Client: The target is serine acetyltransferase from Pseudobutyrivibrio: MTKQEYKALLRADYLRYSTDTSLIGRIKTKKMKPGYEWSCWYRKLCYQNSHKYLKPLAFFTRLKFHKVSVKYGIDIPSHIPQIGAGFLIEHFSCIVIHTDAVIGKNVTIHQGIVIGTNDKGVPVIEDDVNIGAGAAVIGPITVGKGAIIGANAVVTHDVPPNAIVAGNPAKVLRTR

The starting minibinder is: SEKEEARSILEDELEELEEYQRRYQRLRREGEGEEEDPGYVERMLQYIAFFIRLVRAMLAEVERQ

The two are predicted to dock like this:
């Protein structure tokens, strides 16, 4: 990961939380938006781990990342494959994502969600997906680009692109 | 070489850390960025200072090799 790629990821994540590009606005957002603070430590850790000469820094960054993860209840392992740009954690707490999950660009998650395995595989979340509060996405399924998963849905089958799904088991309500 | 690559990467990181330090020092002098969390700027300055010391130590180790 180049320095430029790292900075682009940070900018893309930030713009999901605020449009204020001032120094004060960025500091305030990091302080007041736990999801953005988590993203900052996650992206920095990914950058440092990509350079063998920065690995001593990565050790201490990982300790901070763990503290932030525990404080806000964001249980997403630091070694998850690189999460796509523009990751939005709308609210926080009780979030669990399996390390082998694939998360695309501009994905929105909410509090209380689970992205997990059923021992046969782990979900792929494509770009622009919105996962509603308390939803569970389980197993070797693909959630198609632009899909919206309703609050408290239990998703165990593929979701078509742009579909809106809800319920337990989740069913397609409509396509956008 | 590996020594030159290590130096380049660590010097670039040090430069960025020193830039962040200057930004937070300015905020401290002007009393900005602390409205909702008093002491936030000072804690960030302590954190940045720790990493600056660490990178400088790593650079010194690179030069000994």
């Amino acid at each position: 990961m180049t320095k430029q790629e790292y900075k682009a990821l940070l900018r893309a994540d930030y713009l999901r939380y605020s449009t204020d590009t001032s120094l004060i606005g960025r500091i305030k957002t990091k302080k007041m938006k736990p999801g953005y603070e988590w993203s900052c430590w996650y992206r920095k850790l990914c950058y440092q781990n990509s350079h063998k000469y920065l690995k001593p820094l990565a050790f201490f960054t990982r300790l901070k990342f763990h503290k932030v993860s525990v404080k806000y209840g964001i249980d997403i392992p630091s070694h998850i494959p690189q999460i796509g740009a523009g990751f939005l954690i709308e609210h926080f707490s009780c979030i669990v994502i399996h390390t082998d999950a694939v998360i695309g660009k501009n994905v929105t998650i909410h509090q209380g969600i689970v992205i997990g395995t059923n021992d046969k595989g782990v979900p792929v979340i494509e770009d622009d997906v919105n996962i509603g509060a308390g939803a569970a996405v389980i197993g070797p399924i693909t959630v198609g680009k632009g899909a919206i998963i309703g609050a408290n849905a239990v998703v165990t089958h593929d979701v078509p692109p742009n579909a809106i799904v809800a319920g337990n088991p989740a069913k397609v309500l409509r396509t956008r | 070489s590996e020594k030159e690559e290590a130096r380049s990467i660590l010097e670039d990181e040090l430069e960025e850390l020193e830039e962040y330090q200057r930004r937070y020092q300015r905020l401290r002098r002007e009393g900005e960025g602390e409205e909702e969390d008093p002491g936030y700027v000072e804690r960030m300055l302590q954190y940045i200072a720790f990493f600056i010391r660490l990178v400088r130590a790593m650079l010194a180790e690179v030069e000994r090799q």

Consultant: All structures and binding changes here are computed predictions, unconfirmed by measurement.

Client: Would Glu32Lys in the binder be considered an affinity-maturing mutation?

Consultant: No, it sharply erodes predicted affinity. Glu32 sits in the binder's loop and only grazes target Ile24, yet with lysine the binder cannot be placed reliably. That faint contact doesn't explain the loss, though the added positive charge may suit this lysine-rich surface poorly.

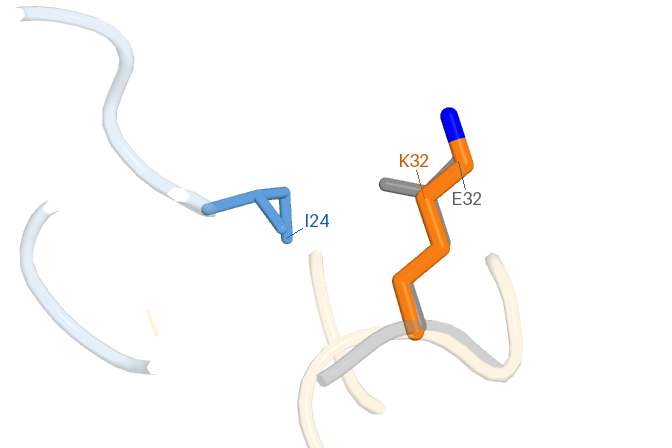
Glu32Lys overlaid on the earlier pose near target Ile24, with the old side chain gray, the new one orange and the target's residues blue. Each close-up shows one of several predicted models, with close polar atoms joined by dashes; the description keeps to bonds found in a majority of the models.

Client: Can you tell me whether Glu36Met with Val55Glu damages the interface?

Consultant: Yes, predicted binding suffers, and no dependable binding mode emerges. Loop residue Glu36 had a salt bridge to target Lys31, while Val55 in helix 2 rested against target Leu57. Removing the charge pair or putting an acid beside leucine could each be responsible.

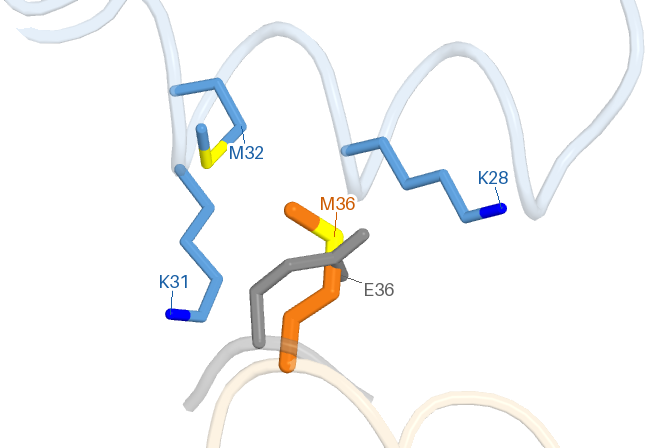
Glu36Met with target Lys28, Lys31 and Met32.

Client: Does Leu10Val with Glu13Phe push affinity up or down?

Consultant: Far down, in the prediction. In helix 1, Leu10 only brushed target Tyr53 and Leu54, whereas Glu13 paired with target Lys3 and touched Leu57. The new design's placement is uncertain. I suspect the lost acid, but the mutations aren't separated.

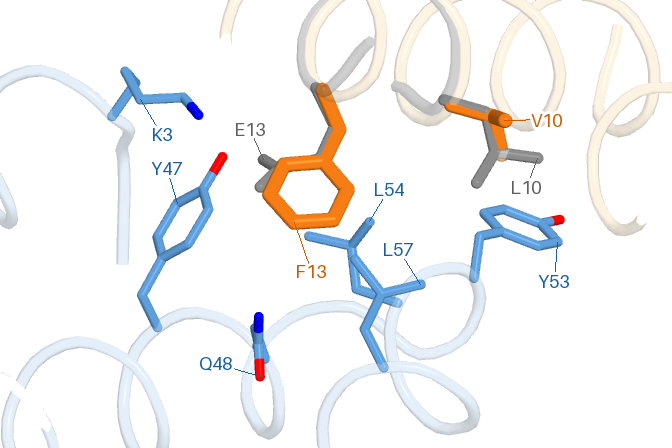
Leu10Val and Glu13Phe overlaid on the earlier pose, with target Lys3, Tyr53, Leu54 and Leu57.

Client: Would Glu36Asp with Leu54Glu mature affinity?

Consultant: No, computed affinity erodes, and the binder finds no convincing position. Its Leu54, in helix 2, lay against target Leu57 and Phe60, a greasy patch that probably disfavors a carboxylate. Aspartate at 36 keeps the charge but may be too short to reach target Lys31.

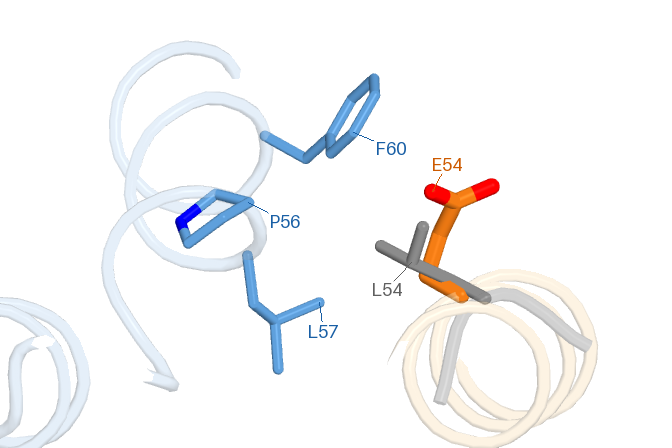
Binder Leu54Glu with target Pro56, Leu57 and Phe60.

Client: Does Glu5Lys damage the interface?

Consultant: No, it is predicted to benefit binding greatly, and this design becomes the running best. Either side chain at this helix 1 position leans on target Tyr53, so the local contact doesn't explain it. The gain may be indirect: binder Glu13 adds a hydrogen bond to target Tyr47, and binder Asp37 a salt bridge to target Lys31.

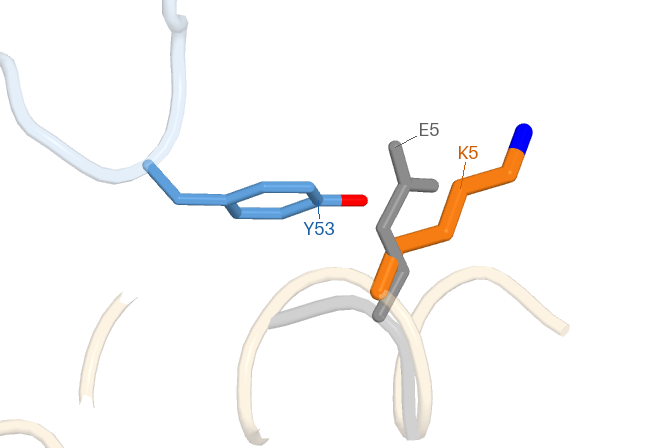
Glu5Lys beside target Tyr53.

Client: On that running best, I'd welcome your opinion on which way Phe50Ile moves affinity.

Consultant: Steeply down, as modelled. Phe50 in helix 2 lay against target Phe60, while isoleucine keeps no lasting hold on the target. The bonds just gained by binder Glu13 and Asp37 also disappear. The aromatic ring probably supplies reach and a flat face that a shorter, branched side chain lacks.

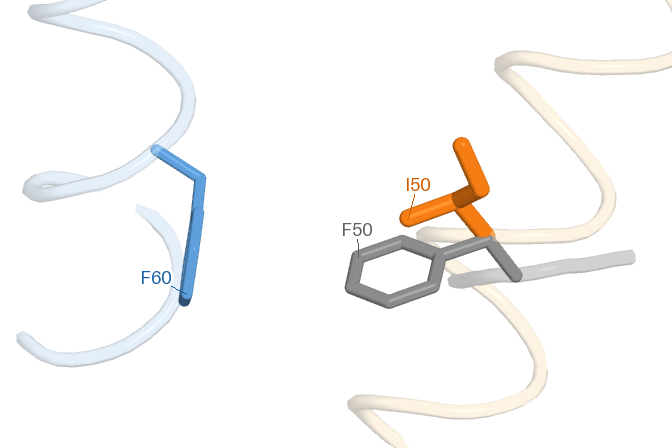
Phe50Ile beside target Phe60.

Client: Would Arg23Gly count as affinity-maturing?

Consultant: Yes, it matures predicted affinity and is carried forward. Arg23 in helix 1 touched target Leu23 but held its positive charge near target Arg26. Glycine merely skims target Leu23, Ile24 and Ile27. The binder shifts, and its Glu16 pairs with target Lys44 in place of Lys7. Relief from repulsion plausibly outweighs the lost contacts.

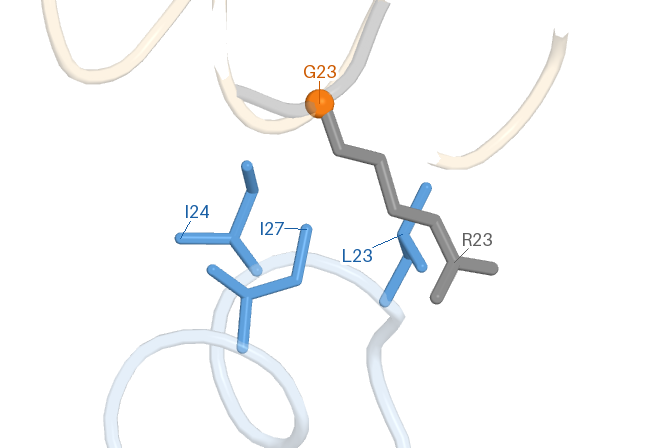
Arg23Gly, with the old binder overlaid on the new pose, near target Leu23, Ile24 and Ile27.

Client: Would Glu16Asp harm the interface?

Consultant: No, binding is expected to hold about level, and the running best stays. Glu16 in helix 1 bridges to target Lys3 and Lys44, while aspartate bridges to Lys3 and Lys7. With several lysines nearby, either acid apparently finds partners.

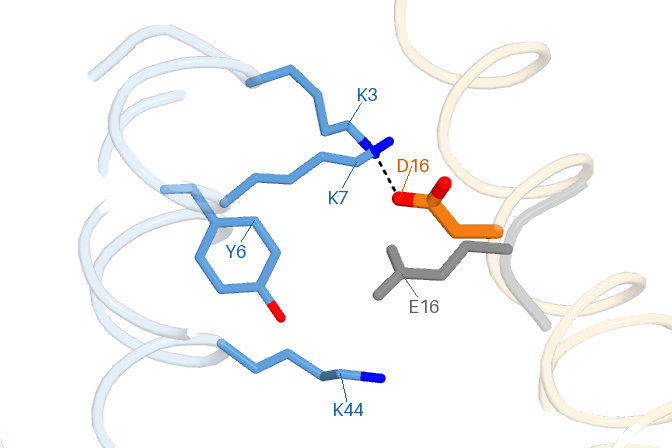
Glu16Asp with target Lys3, Tyr6, Lys7 and Lys44.

Client: Does Glu13Arg send affinity up or down?

Consultant: Down, by a large predicted margin. Glu13 had a salt bridge to target Lys3 and lay against target Leu54 and Leu57. With arginine, there is no trustworthy pose. Reversing the charge probably turns attraction into repulsion, consistent with the earlier design that put phenylalanine here.

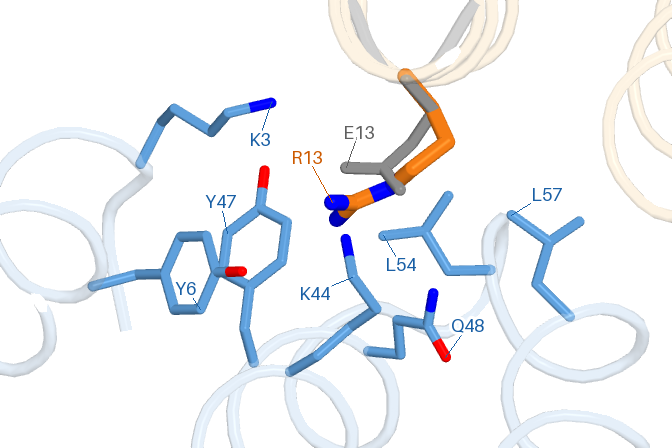
Glu13Arg overlaid on the earlier pose, with target Lys3, Lys44, Leu54 and Leu57.

Client: Is Glu16Gln with Gly23Leu an affinity-maturing combination?

Consultant: No, modelled affinity erodes. The new leucine settles against target Leu23 and Ile27, but glutamine gives up the salt bridges to target Lys3 and Lys44, and binder Glu13 loses its own to Lys3. Neutralizing position 16 seems the likelier cause, though leucine may contribute.

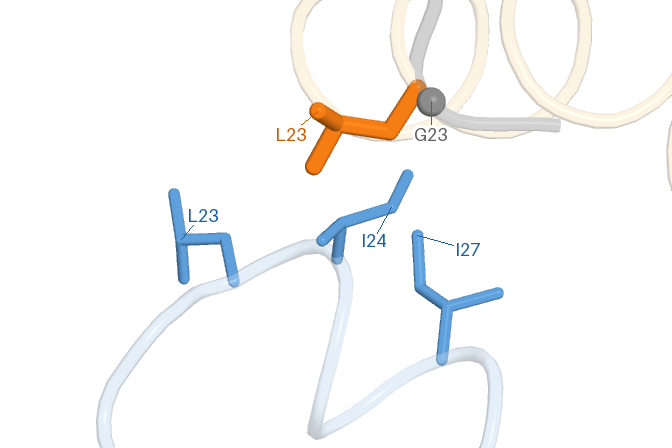
Binder Gly23Leu with target Leu23, Ile24 and Ile27.

Client: Can you tell me whether Ile9Leu with Tyr47Ala damages the interface?

Consultant: No, predicted binding benefits, and both join the running best. In helix 1, Leu9 meets target His51, Tyr53 and Leu54, as isoleucine did. In helix 2, alanine gives up tyrosine's contact with target Trp41 and scarcely reaches Lys64. Polar contacts rearrange, with binder Asp12 taking over target Lys3 and binder Glu13 bonding to target Gln48. These exchanges don't clearly explain the gain, and neither mutation can be credited alone.

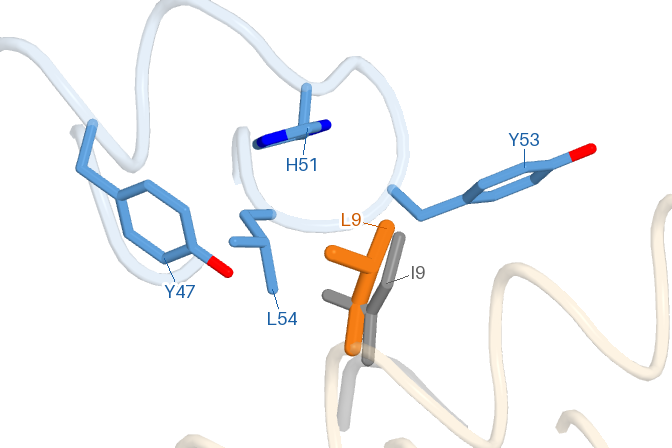
Ile9Leu with target Tyr47, His51, Tyr53 and Leu54.

Client: Which way does Glu16Lys with Tyr40Ser push affinity?

Consultant: Far down, according to the prediction. Glu16 had a hydrogen bond to target Tyr6 and a salt bridge to Lys44, whereas lysine only grazes target Lys7. In helix 2, Ser40 hydrogen-bonds to target Lys31 but loses tyrosine's packing against that residue and target Glu37. Both the charge reversal and the missing ring could matter.

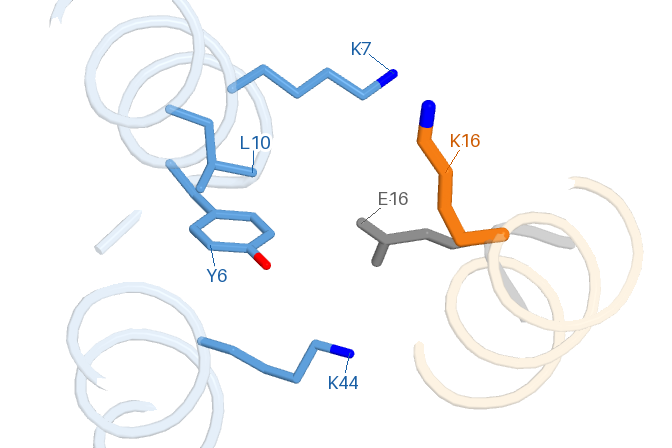
Glu16Lys with target Tyr6, Lys7, Leu10 and Lys44.

Client: Would Gly33Phe with Met44Glu mature affinity?

Consultant: Yes, computed affinity improves, making this the running best. Gly33 in the loop offered a backbone hydrogen bond to target Lys31, while phenylalanine lies against target Lys28 and Lys31, presumably along their hydrocarbon stems. Met44 in helix 2 hardly met the target, and glutamate makes no persistent contact, though its charge may suit the basic surface. Binder Glu19 and Tyr20 also gain bonds to target Arg26. Either mutation could drive the improvement.

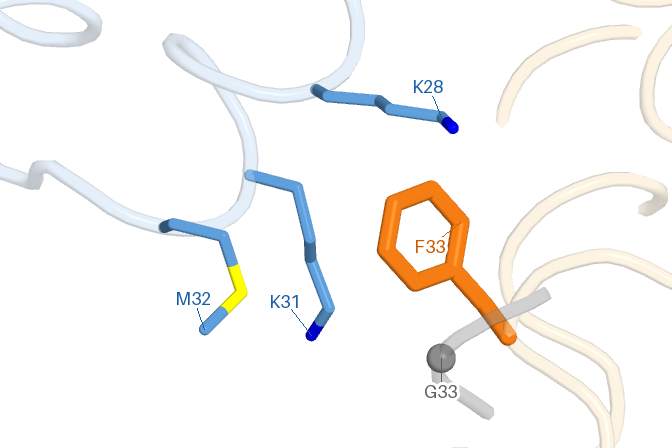
Gly33Phe with target Lys28, Lys31 and Met32.

Client: Does Asp12Glu with Phe51Met hurt the interface?

Consultant: No, predicted binding holds about steady, leaving the running best unchanged. Position 12 in helix 1 loses its salt bridge to target Lys3, but binder Glu13 and Glu16 pick up that lysine, perhaps compensating. In helix 2, Met51 keeps phenylalanine's contacts with target Leu57 and Phe60 while dropping Trp41 and Lys64.

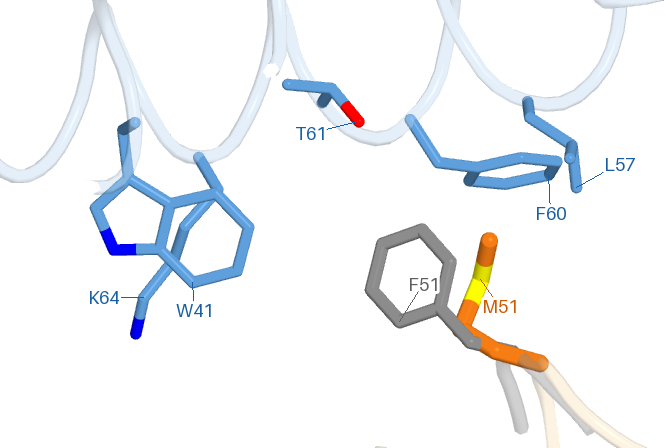
Phe51Met with target Trp41, Leu57, Phe60 and Lys64.

Client: And does Ala6Ile with Phe51Met move affinity up or down?

Consultant: Neither direction, it seems from the prediction, so these aren't kept. In helix 1, Ile6 touches target Tyr53 as alanine did, while binder Leu9 loses that contact. Met51 again retains target Leu57 and Phe60, suggesting that a flexible hydrophobic side chain can stand in for this ring.

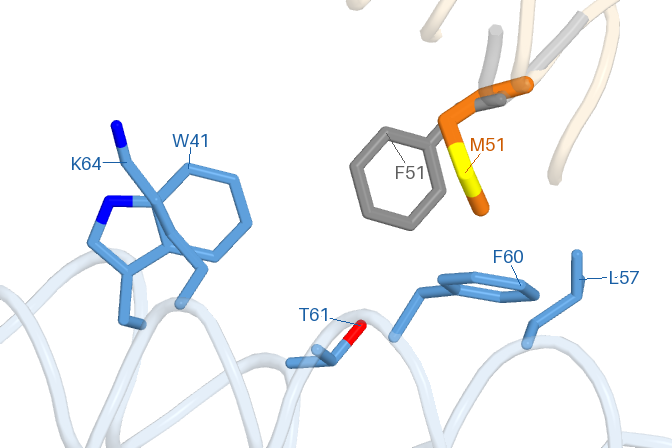
Phe51Met among target Trp41, Leu57, Phe60, Thr61 and Lys64.

Client: Which design is best overall?

Consultant: The one carrying Glu5Lys, Ile9Leu, Arg23Gly, Gly33Phe, Met44Glu and Tyr47Ala. It is predicted to bind far better than the start, with a confidently modelled interface. Its sequence is: SEKEKARSLLEDELEELEEYQRGYQRLRREGEFEEEDPGYVERELQAIAFFIRLVRAMLAEVERQ

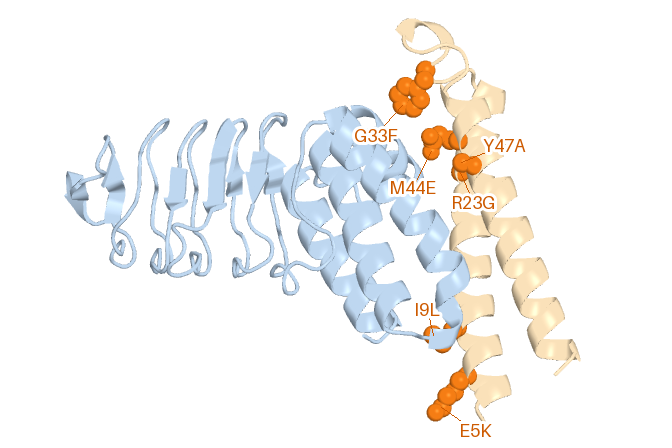
The whole final complex, with the target pale blue, the binder pale orange and side chains that differ from the start as orange spheres.

Client: What does this target want from a binder?

Consultant: The predictions favor hydrophobic contacts flanked by acids. On binder helix 2, Phe50, Phe51, Leu54, Val55 and Met58 cover the patch around target Leu57 and Phe60. Position 50 prefers phenylalanine to isoleucine, while 51 appears to tolerate methionine. On helix 1, nonpolar residues at 6 and 9 meet target Tyr53.

They also favor glutamate at binder position 13 and either acid at 16, facing the target's Lys3, Lys7 and Lys44. Glycine beats arginine at 23, near target Arg26. In and beside the loop, binder Glu32, Phe33, Asp37 and Tyr40 offer acids and rings to target Lys28 and Lys31.

The predictions argue against positive charge at binder positions 13, 23 and 32. On evidence from paired mutations only, they also disfavor losing the acid at 16 or placing one at 54 or 55. Charge preference depends on location, however, since lysine at 5 gives a large predicted gain.